Target, ketosteroid isomerase from Tateyamaria omphalii: MQENNTMTLRQIVLFFGGALAMTPTASLAQTPATTAENERIITEAFETWQQGTYVFGDILSDNIVWTIHGTGPVAGVYTDFDAFIEEASRPVTSRLTAPLLPEVHHIWADGDQVIVRWDGSAPTTGGGIYENQFLWIMTMQDGLVTHAEAFLDLRAYDALVDNNEPRSE

Starting design, an 83-residue minibinder: SDDDDAGLTPEEREERRRRREEKRRARIIFLFEKNAPKLQARGASPERIESFTQQYDEYMAAGDLAAAQQLLHVMFNVLMYGL

The two are predicted to dock like this:
Amino acid sequence: MQENNTMTLRQIVLFFGGALAMTPTASLAQTPATTAENERIITEAFETWQQGTYVFGDILSDNIVWTIHGTGPVAGVYTDFDAFIEEASRPVTSRLTAPLLPEVHHIWADGDQVIVRWDGSAPTTGGGIYENQFLWIMTMQDGLVTHAEAFLDLRAYDALVDNNEPRSE
Amino acid sequence: SDDDDAGLTPEEREERRRRREEKRRARIIFLFEKNAPKLQARGASPERIESFTQQYDEYMAAGDLAAAQQLLHVMFNVLMYGL
């Protein structure tokens, strides 16, 4: 690693908008190779998911925490992944007649974080179309996602839940 | 991957490959043990669970980690989508 050249460029950024981001000692654990590996993991997961296979079980930590930002009934912090699936995911998936698959617009990675901007749409049980726009911020450790933050249109989420019946009784 | 092994001795390449396989195997075992018990709660029949488990055991015994992982992906679709 070429420590001197890297530190000089980063130190200039520190003084005006990124001073804490240029702290050298902690950033050595967040090498360019770590960033590239985290980006690859998430990119491949979204590509496989787009093809119809839910693969996030491969890369989610057992103790993952999901945060859904915003307000309303589904917003909050979920420290139990099974509760997240039943209380946040299943209300959506049970009201769709096809899987919600991602259309990825961009992936950004920096150290242990990967950010994905993606859209999803799927037909609903009521005969309409559910559409939403997502930003997921995923914190990675040892190739696994340990925390995920979701930004999405919660008005569209609530409308899906309120206006459509789940499949099956 | 094998492309990341450039510049290593044959012994170093074999050791890296072995460690990657051991780590992959351990992850597959962990995911199966964690998630397979959830299949019944998600409506999978006892027959489907038995067939799934038999296939899993066969692939793991054969060391066919790619096939075992594909089977885990089928399980994740059941758990997520109810398929």

The site on the target combined acidic residues (D58, D62, D82 and E86), exposed backbone around L60, a largely nonpolar patch around Y54 and P99, and the basic R90. The binder met it with helices 1 and 3. All structures and binding outcomes described here came from computation, and none from experiment. Each variant was made from the best design up to that point, the current lead, and compared with it.

## Variant 1: position 34

Substituting K to W at position 34, in helix 1, was predicted to impair binding. K34 had formed a salt bridge with target D62, and the variant could not be placed reliably. In this starting background, exchanging the charge for a bulky ring may have unsettled the interface.

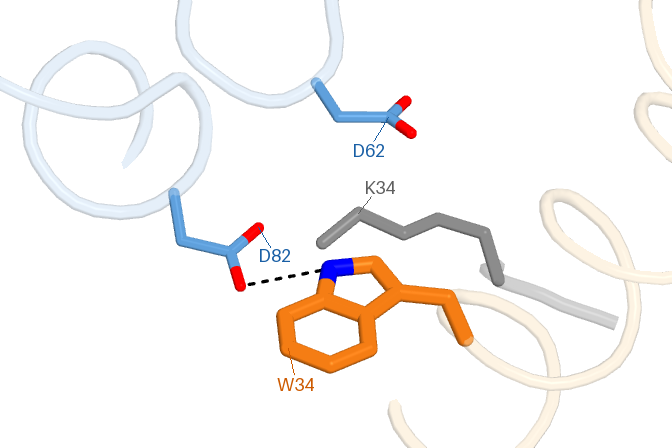
K to W at position 34 near target D62 and D82, with the old side chain in gray, the new in orange and target residues in blue. Dashes in these pictures mark polar contacts in a single prediction; the description keeps to bonds found in a majority of the models.

## Variant 2: positions 42 and 72

R to Y at position 42 (helix 1), with L to M at position 72 (helix 3), scored far above the starting design. R42 had paired with target E86 but lay close to the like-charged target R90. Y42 rested against R90 and hydrogen-bonded to it, and binder K34 gained a salt bridge to target D82. Position 72 made no lasting contact before or after, so relief of charge repulsion was a plausible explanation, although the substitutions were not separated. Both were carried forward.

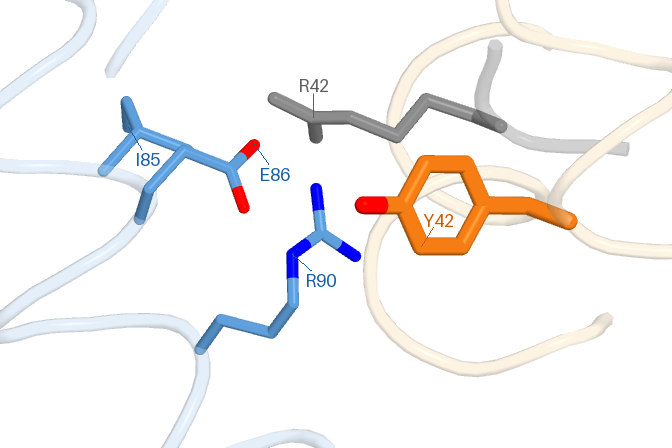
R to Y at position 42, with target I85, E86 and R90.

## Variant 3: positions 27 and 42

R to L at position 27 and Y to F at position 42, both in helix 1, were together predicted to impair binding severely. R27 had hydrogen-bonded to the backbone of target G57 and L60, and Y42 to target R90. Neither new side chain could supply such bonds, and no dependable bound model emerged.

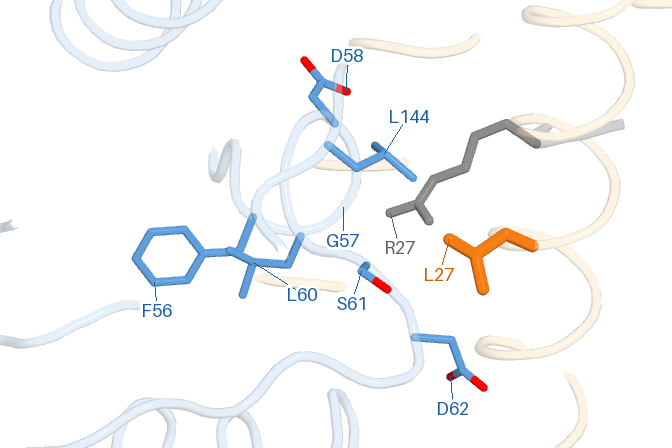
R to L at position 27, overlaid on the earlier pose, with target G57, L60 and L144.

## Variant 4: position 79

L to N at position 79, in helix 3, scored far below the current lead. L79 had bonded to target R90 through its backbone, which asparagine could also do, so that contact did not explain the result. The variant's placement was uncertain, and asparagine's low helix propensity may have contributed.

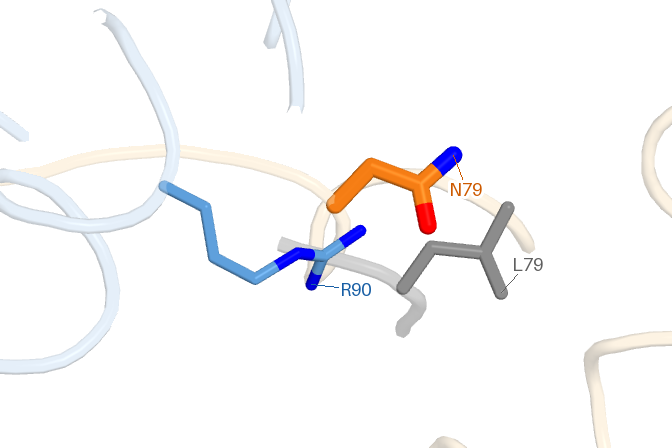
L to N at position 79, overlaid on the earlier pose, with target R90.

## Variant 5: positions 21 and 41

E to R at position 21 and A to E at position 41 left predicted binding essentially unchanged. Neither helix 1 position touched the target consistently, before or after, which probably explained why the charge changes were tolerated. They were not retained.

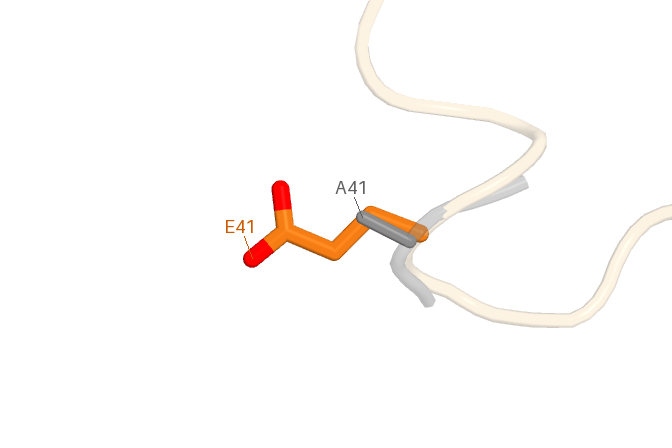
A to E at position 41, with no target residue near enough to be drawn.

## Variant 6: positions 69 and 81

The helix 3 pair of Q to L at position 69 and Y to W at position 81 scored far below the current lead. Position 69 only grazed target D58 in either form. W81 kept the tyrosine's packing against target Y54, T93 and P99 and also reached L100. Elsewhere, some contacts formed while binder L31 lost target G57 and binder F76 lost target F81. These mixed shifts did not clearly account for so large a drop.

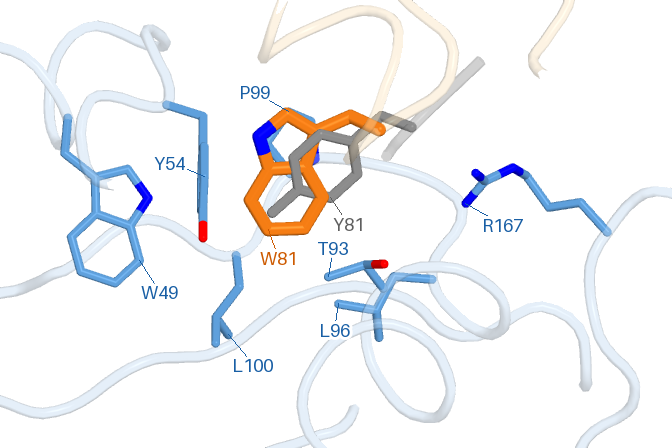
Y to W at position 81, with target W49, Y54, T93, P99 and L100.

## Variant 7: positions 27 and 80

Combining R to Y at position 27 with M to D at position 80 (helix 3) was predicted to impair binding greatly. M80 had nestled among target Y54, I85, S89, R90 and T93. The complex could not be modelled with confidence. Burying a carboxylate there, losing the hydrogen bonds of binder R27, or both, may have been responsible.

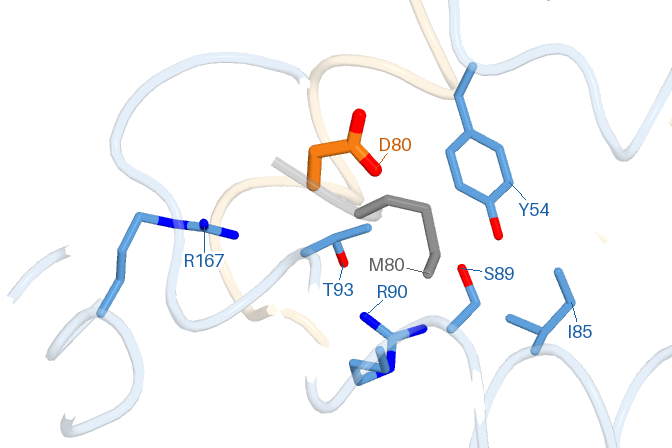
M to D at position 80, overlaid on the earlier pose, with target Y54, I85, R90 and T93.

## Variant 8: positions 79 and 81

With L to F at position 79 and Y to F at position 81, the design scored far below the current lead. Binder L79 and Y81 had engaged target R90 and the Y54 patch, respectively, but the variant had no well-defined bound position. The added bulk at 79 and the missing hydroxyl at 81 could not be distinguished as causes.

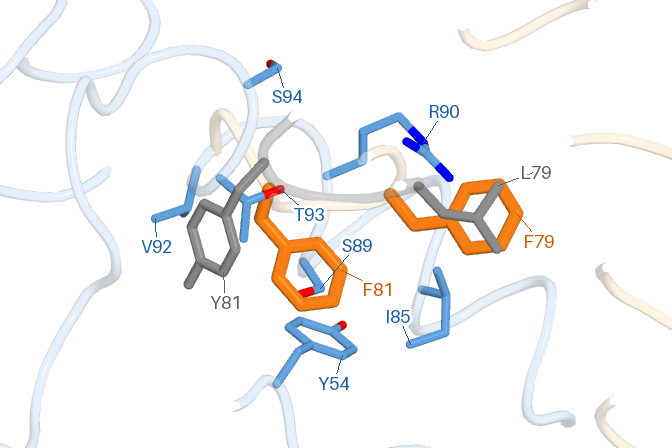
L to F at position 79 and Y to F at position 81, overlaid on the earlier pose, with target Y54, R90 and T93.

## Variant 9: positions 79 and 81

L to E at position 79, together with Y to W at position 81, was predicted to impair binding sharply. The pair introduced a charge and a larger ring into the segment that had met target R90 and Y54. No reliable model showed whether E79 could pair with R90, and neither substitution could be blamed alone.

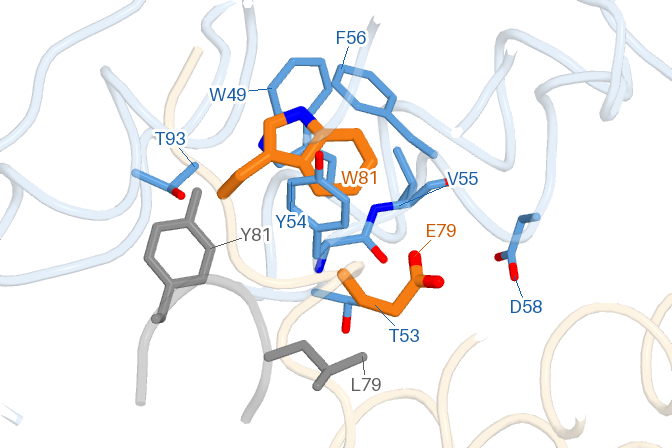
L to E at position 79 and Y to W at position 81, overlaid on the earlier pose, with target W49, Y54 and T93.

## Variant 10: position 42

Y to H at position 42 scored about level with the current lead. Histidine preserved both the packing and the hydrogen bond with target R90, suggesting that either polar, largely uncharged ring suited this neighbour. Y42 stayed in place.

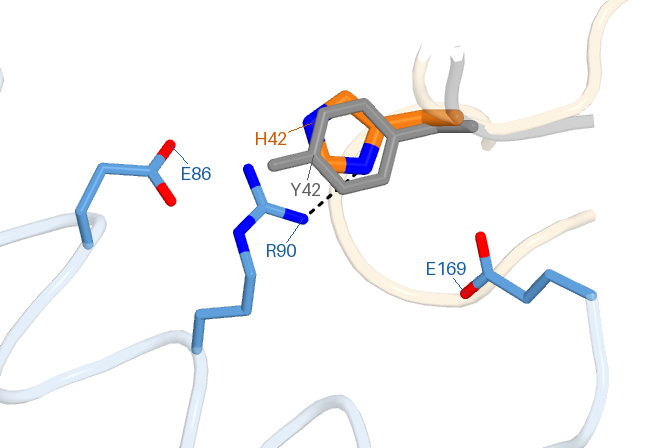
Y to H at position 42, with target E86, R90 and E169.

## Variant 11: position 27

On its own, R to L at position 27 was predicted to impair binding severely. Arginine had lain against target L144 while donating hydrogen bonds to the backbone of target G57 and L60. Leucine offered neither that reach nor side-chain donors, a likely reason why no convincing complex was obtained.

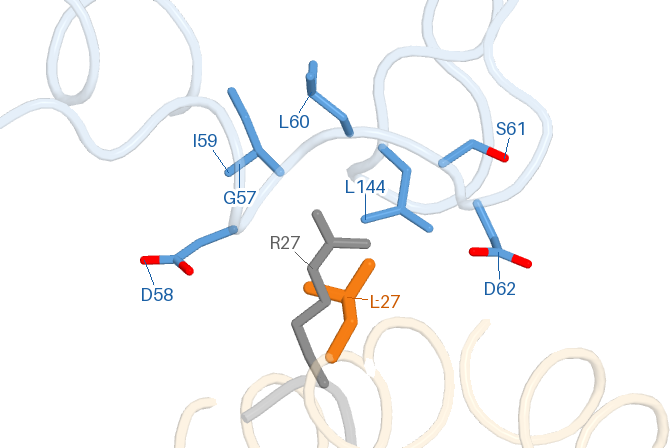
R to L at position 27, with target G57, L60 and L144.

## Variant 12: position 34

K to R at position 34 made little difference to predicted binding. K34 had bridged to target D62 and D82, whereas R34 paired with and leaned against D82 alone. The D62 bridge thus appeared dispensable in this background. The substitution was not kept.

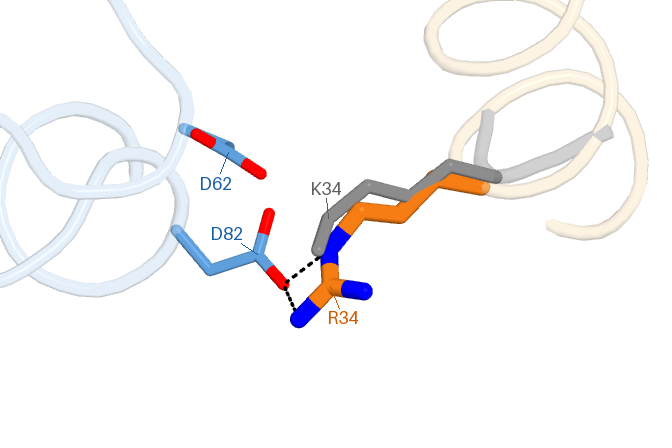
K to R at position 34, with target D62 and D82.

## Variant 13: positions 34 and 79

K to Q at position 34, with L to M at position 79, scored below the current lead. Q34 replaced the salt bridges with a hydrogen bond and packing at target D82, while M79 kept the backbone bond to target R90. Binder Y42 also switched its hydrogen bond from target R90 to E86. Lost charge pairing may have mattered, but its effect was not isolated.

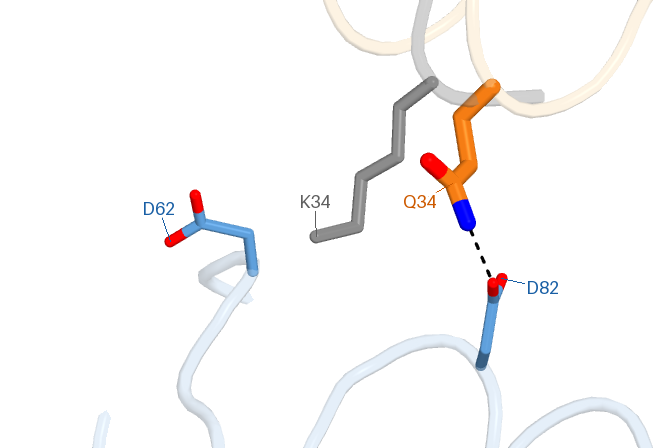
K to Q at position 34, with target D62 and D82.

## Variant 14: position 80

M to W at position 80 was predicted to impair binding greatly. W80 still touched target Y54, I85, S89 and T93, but lost the packing with target R90 and the backbone hydrogen bonds to T93 and R167. Binder F76, N77 and L83 also lost contacts, suggesting that the rigid ring displaced the end of helix 3 where flexible methionine had fitted.

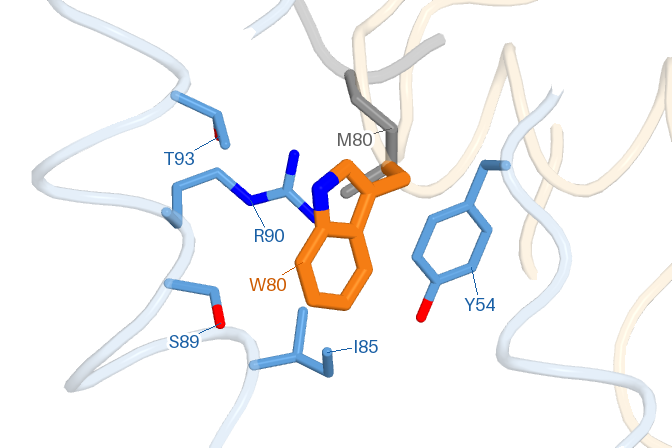
M to W at position 80, with target Y54, I85, S89, R90 and T93.

## Variant 15: positions 27 and 77

The variant carrying R to K at position 27 and N to A at position 77 (helix 3) scored far below the current lead. Like R27, binder N77 had bonded to target backbone, in its case at G52 and Y54. The new binding geometry was unresolved. Lysine kept the charge without arginine's forked donor group, and alanine removed the amide, so either could have been costly.

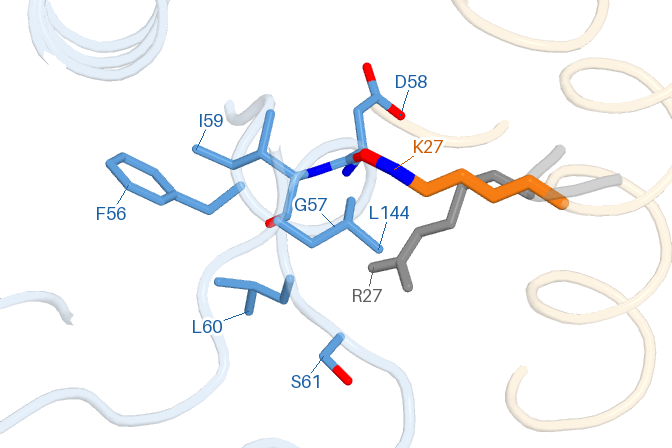
R to K at position 27, with target G57, L60 and L144.

## Variant 16: position 34

K to W at position 34, now alongside Y42 and M72, was predicted to improve binding and was carried forward. W34 gave up the salt bridges but lay against target F81, D82 and I85 and hydrogen-bonded to D82. Binder F30 and L31 also gained contact with target F81, and binder K38 with target E86. The same substitution had scored below the starting design in variant 1, so its effect depended on Y42, M72 or both, perhaps because they seated the binder where the ring could reach nonpolar surface.

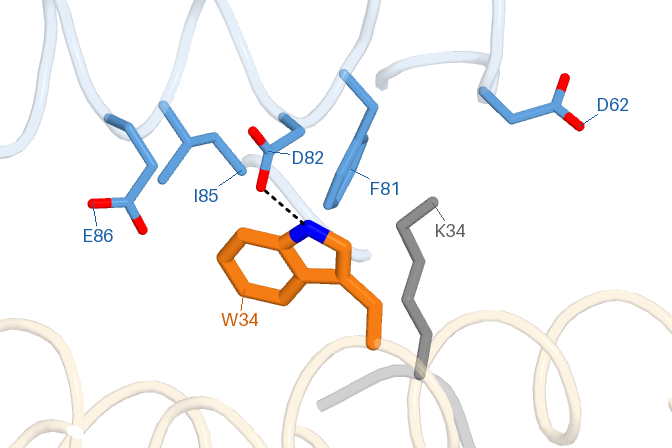
K to W at position 34, with target D62, F81, D82, I85 and E86.

## Final design and target preferences

The best design was variant 16, which carried W34, Y42 and M72, scored far above the start and had a confidently predicted interface.

Final sequence: SDDDDAGLTPEEREERRRRREEKRRARIIFLFEWNAPKLQAYGASPERIESFTQQYDEYMAAGDLAAAQQLMHVMFNVLMYGL

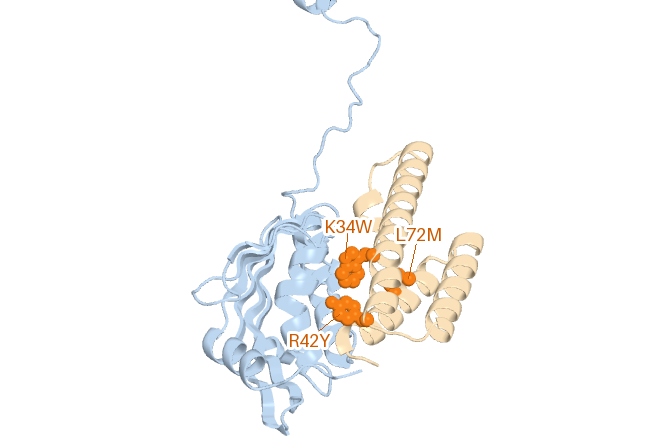
The final complex, with the target in pale blue, the binder in pale orange and side chains that differ from the start as orange spheres.

On helix 1, the predictions favored arginine at position 27 to bond with target backbone, and a polar ring, Y or H, at 42 beside target R90. At 34, K and R performed similarly, but with Y42 and M72 present W did better, joining binder F30 and L31 around target F81.

On helix 3, the favored design used H73 against target D58, F76 against target Y54 and F81, and the N77 amide against target backbone, although none was tested alone. The predictions preferred leucine at 79 and flexible methionine at 80. Tyrosine remained at 81, where replacements were tried only in pairs.

The predictions argued against leucine at 27, asparagine at 79 and tryptophan at 80 and, less directly, against a positive charge beside target R90. Every variant that altered binder R27 or the stretch from L79 to Y81 scored below its lead, making these the clearest features to preserve.